Q: A glutamate on one strand of the target, a bacterial DUF4372 domain-containing protein, lies beside a hydrophobic helical patch and meets this nanobody's CDR2 loop.

The target sequence is: MIMPTKHTHFSESLLGFGGYLLKMINSKRTVDSLWNEYQKDLSRKNYTAKHNFDNFLLTLVFLHSVGAIEERGGGVVKCS

The starting binder is: QVQLVESGGGVVQPGRSLRLSCAASGFTIKGYAMGWYRQAPGKQRELVASILFLGDKTNYADSVKGRFTISRDNSKNTMYLQMNSLKPEDTAVYYCAKIYDIDNPEDNYWGQGTQVTVSS

Folding the sequences together gives this model.
């Protein structure tokens, strides 16, 4: 489990980022489409935590490891 | 700019081995499903092997299972296909792909291809 430090807002933690990304995975999503939508949310200030692409990928690996998403056909889907 | 450059093709006798390489630039392969496709003359391009980025699961066409191995080296941003026990029916142009959708391969990013010819 990735835990926030005492100097990290929940939205900045990989756990908080995981919750945000999971909401966006309503249907099969490509990695690029998720990353682009996150970048749009950052630019519009709809989400404020800054993550680089490596942290984004680490967060997807985390969601997969806990059974929240799976890889399907080159994209990701939410597990039912 | 996404680029995929295949290498390692050639002419070999049946039963021999080849190792294909796919050097990627413009993106990091560790974040994407990657694959090898092949196209024989007069046939449709077919998926040979794929490797997923979540959990590194691999999948193979039945015709190559046990003979071919897909792998990646994320530090070199390079994917490989080890082809053992080659048969004449493996003769094709082999393409590296950044897989967008397995069911719609026209949307994938493709390399230029490398020719593999298996003949006596």
């Amino acid at each position: 489990m990735i835990m926030p430090t005492k100097h990290t807002h929940f939205s900045e933690s990989l756990l908080g980022f995981g919750g945000y990304l999971l909401k966006m995975i309503n249907s099969k999503r490509t990695v690029d489409s998720l990353w682009n939508e996150y970048q749009k949310d950052l630019s519009r200030k709809n989400y404020t935590a800054k993550h680089n692409f490596d942290n984004f990928l680490l967060t997807l690996v985390f969601l997969h490891s806990v059974g929240a998403i799976e890889e399907r056909g080159g994209g990701v889907v939410k597990c039912s | 700019q996404v680029q995929l450059v295949e290498s390692g093709g050639g002419v070999v006798q049946p039963g021999r081995s080849l190792r294909l390489s796919c050097a990627a630039s413009g993106f990091t392969i560790k974040g994407y499903a990657m694959g090898w496709y092949r196209q024989a003359p007069g046939k449709q391009r077919e998926l040979v092997a794929s490797i997923l980025f979540l959990g590194d699961k691999t999948n193979y066409a039945d015709s190559v299972k046990g003979r071919f191995t897909i792998s990646r080296d994320n530090s070199k941003n390079t994917m490989y296909l080890q082809m053992n026990s080659l048969k004449p029916e493996d003769t094709a142009v082999y393409y590296c792909a950044k897989i967008y959708d397995i069911d719609n391969p026209e949307d994938n990013y493709w390399g230029q291809g490398t020719q593999v010819t298996v003949s006596s």

How should I read the results?

A: Structures and binding outcomes alike are predictions, unsupported by any experiment. Numbering runs sequentially along each chain, without an antibody scheme. Every replacement is made in the binder, on the current lead, and judged against it.

Q: The first round changes glycine 31 to tyrosine in CDR1, where it grazes target Val31 and Leu57. What happens?

A: Computed binding goes down, and no reliable pose emerges. The ring may be too large for this spot.

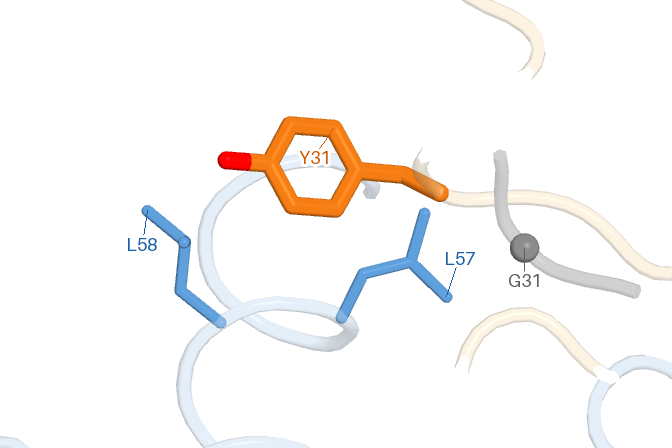
Glycine 31 to tyrosine near target Leu57 and Leu58, with the old residue gray, the new one orange and the target's residues blue. The close-ups each come from a single predicted structure, whose polar contacts are dashed; only those that persist from model to model count as bonds in the text.

Q: What about alanine 33 to histidine in CDR1, with isoleucine 102 to leucine in CDR3?

A: Ala33 brushes target Glu71 and Gly74, while Ile102 rests on target Gly73, their backbones hydrogen bonded. With both replaced, computed binding goes down. The binder's placement becomes uncertain, and neither replacement can be blamed alone.

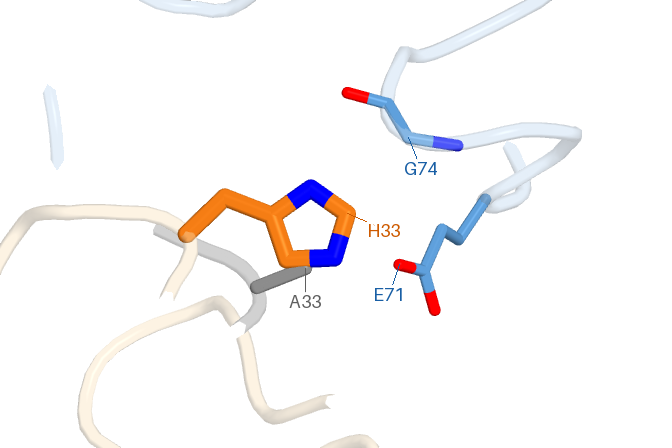
Alanine 33 to histidine, with target Glu71 and Gly74.

Q: And glycine 31 to valine, at that light contact with target Val31 and Leu57?

A: Computed binding goes down here too, without a dependable pose. The loop may need glycine's small size or backbone freedom.

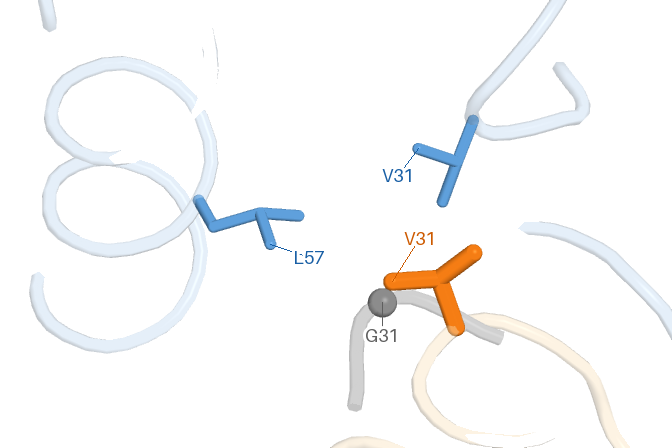
Glycine 31 to valine, with target Val31 and Leu57.

Q: How do phenylalanine 53 to lysine and leucine 54 to lysine fare together in CDR2?

A: Both original residues lie against target Glu71 and make backbone hydrogen bonds to it. Binder Phe53 also meets target Val31, and Leu54 nestles among target Leu60, Val61 and His64. Computed binding goes down, leaving the pose unresolved. Burying charges on this largely nonpolar surface is probably costly.

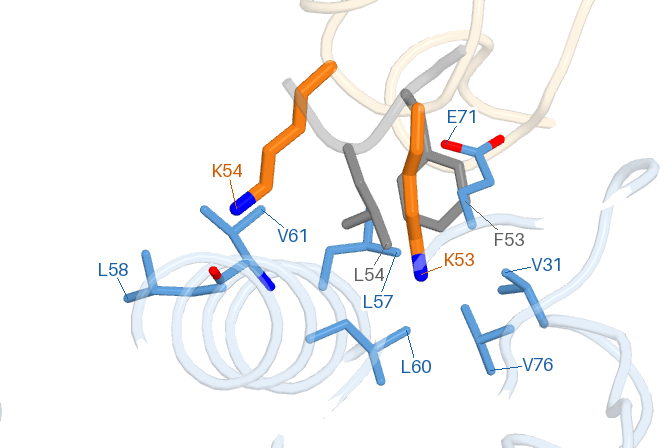
Phenylalanine 53 and leucine 54 to lysine, overlaid on the earlier pose near target Val31, Leu60, Val61 and Glu71.

Q: CDR3's Asp101 forms a salt bridge with target Lys28. What does aspartate 101 to tyrosine do?

A: It sends computed binding down. No clear pose remains, plausibly because tyrosine cannot supply the negative charge.

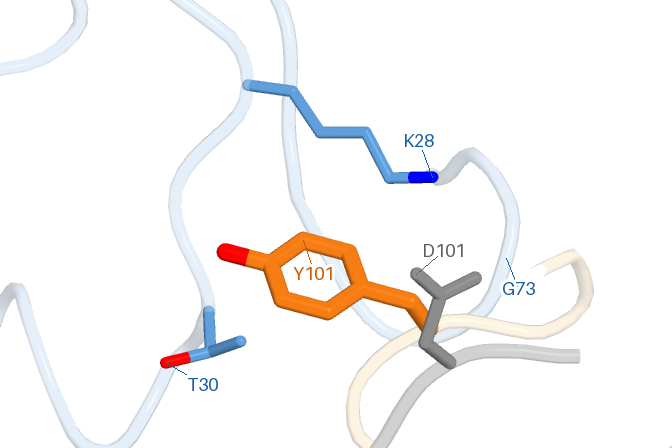
Aspartate 101 to tyrosine, with target Lys28, Thr30 and Gly73.

Q: What of leucine 54 to histidine, against target Leu60, Val61, His64 and Glu71?

A: Computed binding goes down, and the binder cannot be placed reliably. A polar ring probably suits the helical patch less well than leucine does.

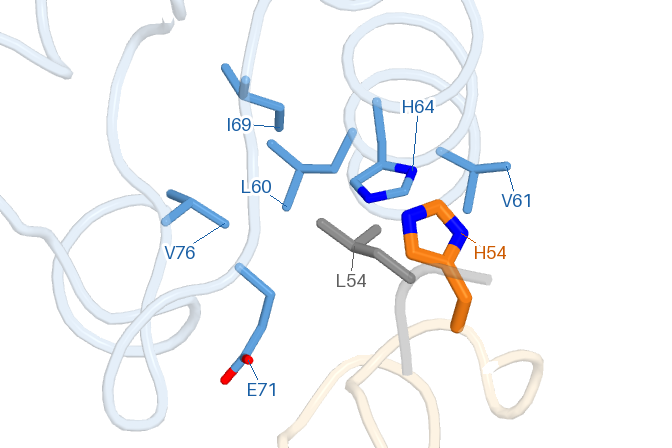
Leucine 54 to histidine, with target Leu60, Val61, His64 and Glu71.

Q: Suppose alanine 33 to histidine comes with aspartate 101 to glutamate?

A: The alanine skims target Glu71 and Gly74, and the aspartate pairs with target Lys28. Computed binding goes down, with no trustworthy pose. The charge is kept, so histidine's bulk or glutamate's extra length could be responsible.

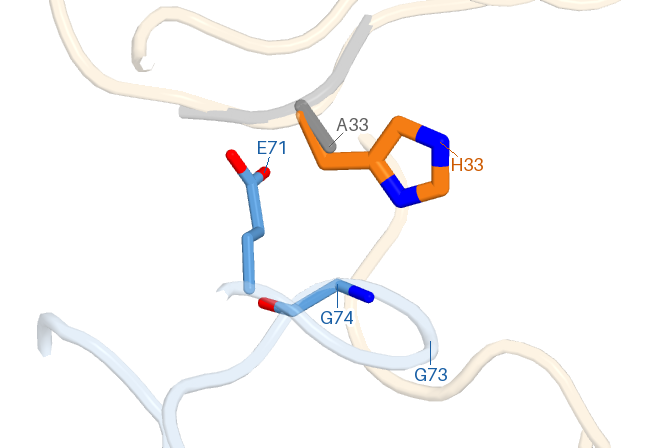
Alanine 33 to histidine, overlaid on the earlier pose near target Glu71, Gly73 and Gly74.

Q: How about lysine 30 to arginine in CDR1, with tyrosine 100 to asparagine in CDR3?

A: Lys30 forms a salt bridge with target Asp54 and leans on target Leu57, while Tyr100 sits against target Thr30. Computed binding goes up, and both replacements enter the current lead. Arg30 keeps lysine's contacts, and Asn100 only grazes target Thr30, Asp32, Gly73 and Gly74. Arginine may pair better with the carboxylate, or asparagine may ease crowding, but this round cannot separate them.

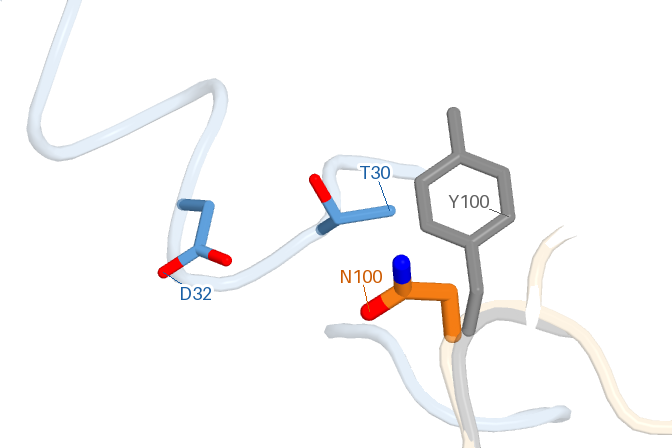
Tyrosine 100 to asparagine, with target Thr30 and Asp32.

Q: What follows from tyrosine 32 to lysine in CDR1?

A: The tyrosine presses against target Val31, Asp32 and Phe53, and hydrogen bonds to that aspartate. Without it, computed binding goes down sharply and the pose is uncertain. A possible charge pair apparently cannot make up for the ring.

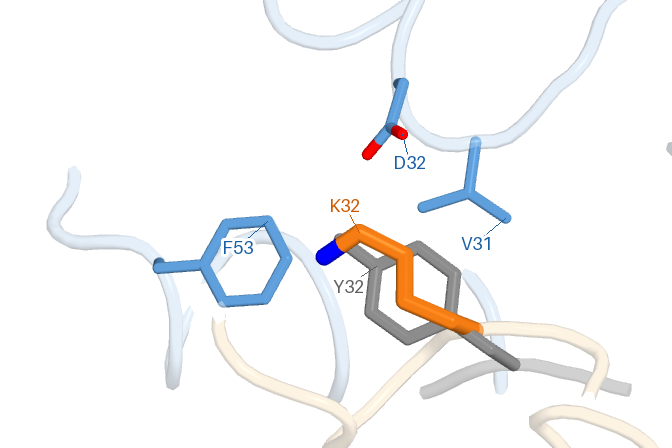
Tyrosine 32 to lysine, with target Val31, Asp32 and Phe53.

Q: And glycine 31 to glutamate together with aspartate 101 to glycine?

A: Gly31 lightly meets target Val31 and Leu57, and Asp101 bridges to target Lys28. Computed binding goes far down, with no settled pose. Crowding in CDR1 and a missing charge in CDR3 could both contribute.

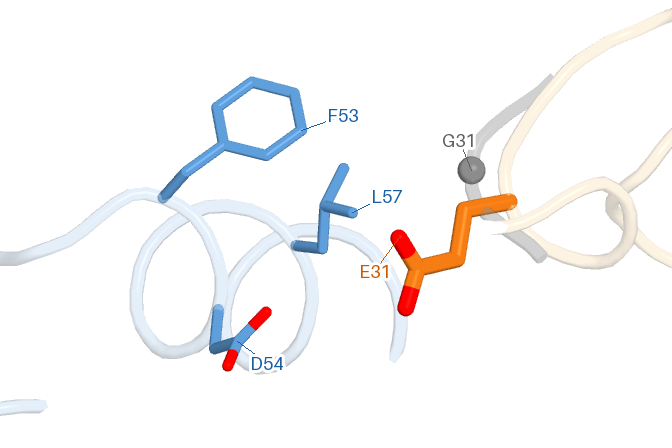
Glycine 31 to glutamate, with target Phe53, Asp54 and Leu57.

Q: What about tyrosine 32 to valine, where the ring meets target Val31, Asp32 and Phe53?

A: Again computed binding goes down steeply, and no convincing pose appears. Hydrophobicity alone seems insufficient, since valine lacks tyrosine's reach and hydroxyl.

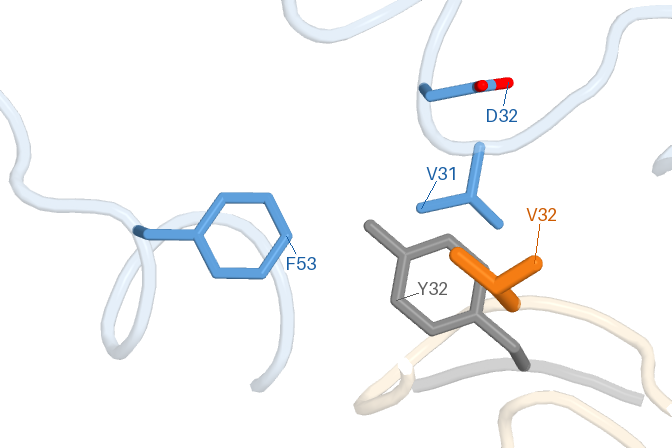
Tyrosine 32 to valine, with target Val31, Asp32 and Phe53.

Q: Binder Asn100 brushes target Thr30, Asp32, Gly73 and Gly74. How does asparagine 100 to tryptophan fare?

A: Computed binding goes down. The tryptophan settles against target Thr30 and Asp32, but binder Tyr32 loses its packing with target Phe53. Bulk here may nudge CDR1 out of a more valuable contact.

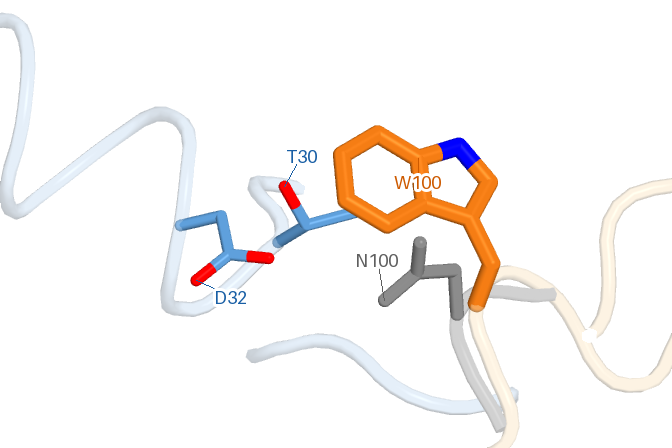
Asparagine 100 to tryptophan, with target Thr30 and Asp32.

Q: What happens with alanine 33 to phenylalanine plus glycine 55 to alanine?

A: Ala33 just reaches target Glu71 and Gly74, and CDR2's Gly55 skims target His64 and Glu71. The pair takes computed binding down and leaves the placement in doubt. Either position may lack room for a larger residue.

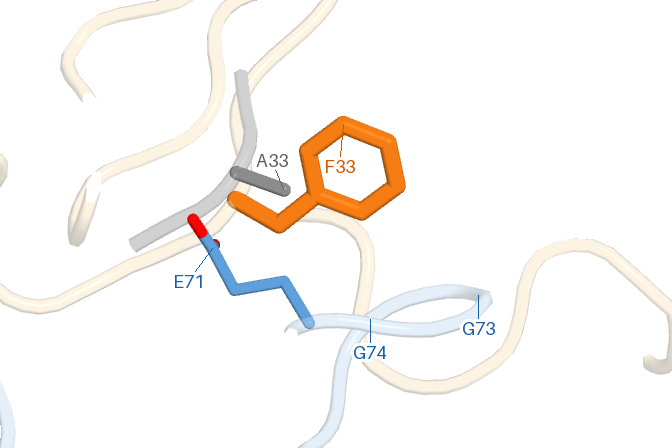
Alanine 33 to phenylalanine, with target Glu71, Gly73 and Gly74.

Q: And arginine 30 to valine, where arginine pairs with target Asp54 and lies along target Leu57?

A: Down goes computed binding, with no reliable pose. Valine cannot form the salt bridge that lysine and arginine both make, which is the likely cause.

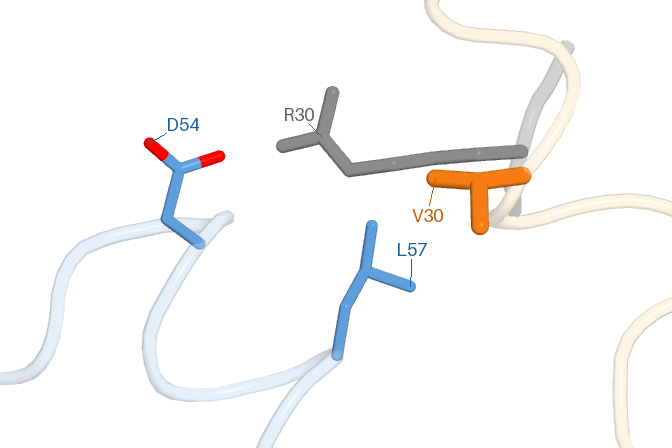
Arginine 30 to valine, with target Asp54 and Leu57.

Q: What does isoleucine 29 to phenylalanine do, at a CDR1 position with no consistent target contact?

A: Computed binding goes up greatly, and Phe29 joins the current lead. It has no lasting target contact either, but CDR3 changes: Asn100 now rests on target Thr30, Asp103 gains a salt bridge with target Lys28, and Lys98 loses its bridge to target Asp32. The ring may reposition the loops through packing within the binder, though the contacts do not establish how.

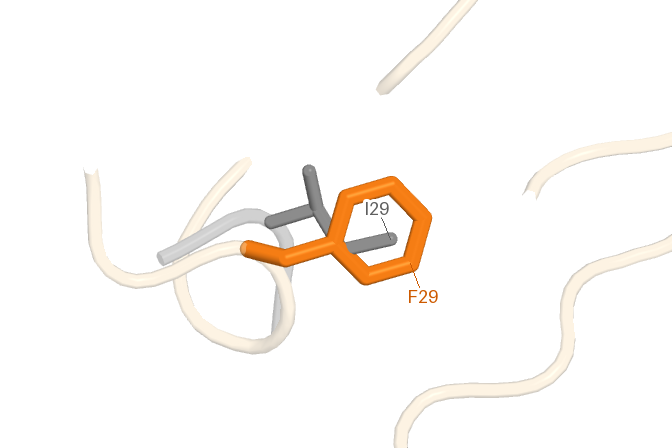
Isoleucine 29 to phenylalanine, with no target residue near enough to draw.

Q: How does aspartate 101 to tyrosine fare on this lead, where the aspartate still pairs with target Lys28?

A: Computed binding goes down heavily. Tyr101 lies against target Thr30, while binder Asn100 loses its packing there. The new contact seems a poor exchange for the salt bridge.

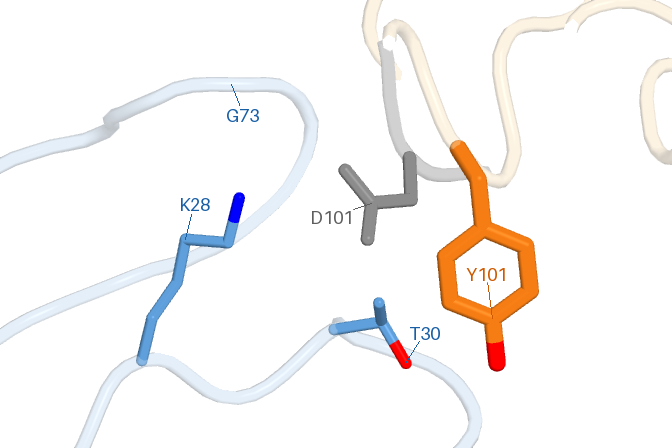
Aspartate 101 to tyrosine, with target Lys28, Thr30 and Gly73.

Q: And aspartate 101 to arginine, at the same bridge to target Lys28?

A: By a wide margin, computed binding goes down. Arg101 merely grazes target Gly73, binder Asn100 loses its packing with target Thr30, and binder Asp103 loses its bridge too. Repulsion from the target's lysine probably unsettles the loop.

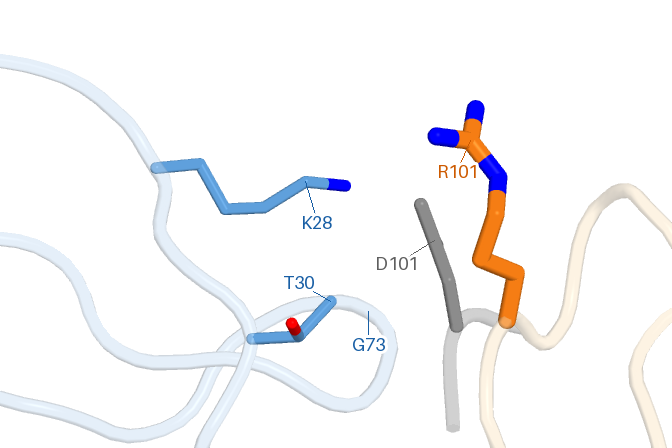
Aspartate 101 to arginine, with target Lys28, Thr30 and Gly73.

Q: What about leucine 52 to arginine in CDR2, where leucine rests against target Glu71?

A: Computed binding goes up, so the current lead takes on Arg52. It lies against the same glutamate. Opposite charges may help, although no salt bridge is predicted.

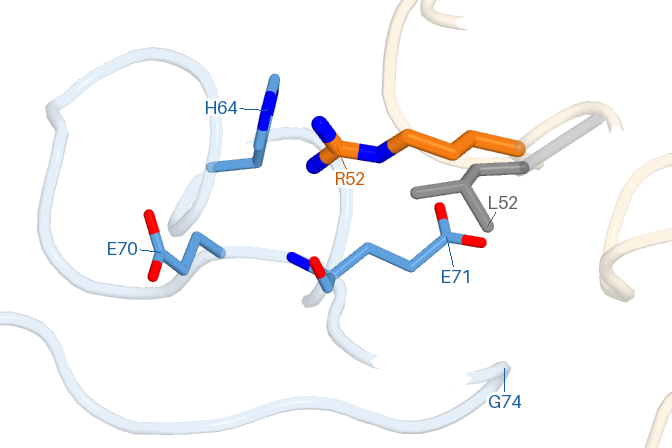
Leucine 52 to arginine, with target His64, Glu70, Glu71 and Gly74.

Q: Which design comes out best overall?

A: The best is this one: QVQLVESGGGVVQPGRSLRLSCAASGFTFRGYAMGWYRQAPGKQRELVASIRFLGDKTNYADSVKGRFTISRDNSKNTMYLQMNSLKPEDTAVYYCAKINDIDNPEDNYWGQGTQVTVSS

It carries isoleucine 29 to phenylalanine, lysine 30 to arginine, leucine 52 to arginine and tyrosine 100 to asparagine. Its computed binding is far above the start's, and its interface is predicted with confidence.

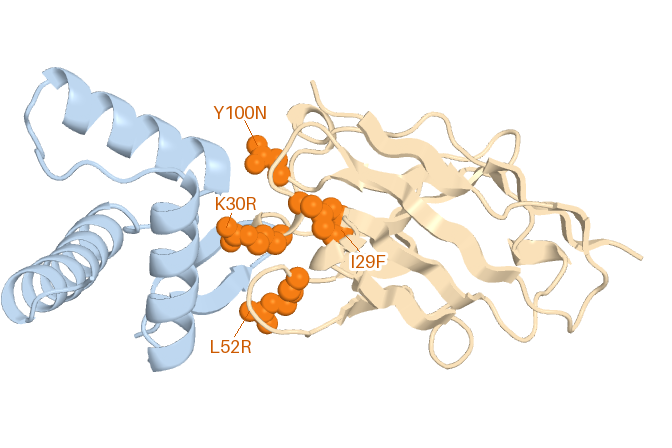
The whole final complex, with the target pale blue, the binder pale orange and the side chains that differ from the start as orange spheres.

Q: So what does this target want from a binder?

A: The predictions favor a nonpolar center flanked by complementary charges. In the center, binder Tyr32 covers target Val31 and Phe53 and hydrogen bonds to target Asp32. Binder Phe53 meets target Val31, and binder Leu54 fills the patch at target Leu60, Val61 and His64. Backbone hydrogen bonds tie CDR2 to target Glu71 and binder Ile102 to target Gly73.

Around that center, they favor a long positive side chain at binder position 30 for target Asp54, arginine at 52 beside target Glu71, and aspartate at 101, joined by Asp103, for target Lys28. They also favor binder Phe29, apparently as support for the loops, and asparagine over tryptophan at 100.

They argue against enlarging binder Gly31, removing the ring at 32, putting polar residues at 54, or giving up the charges at 30 and 101. Bulk at binder position 33 also looks unfavorable, though it appears only alongside other replacements.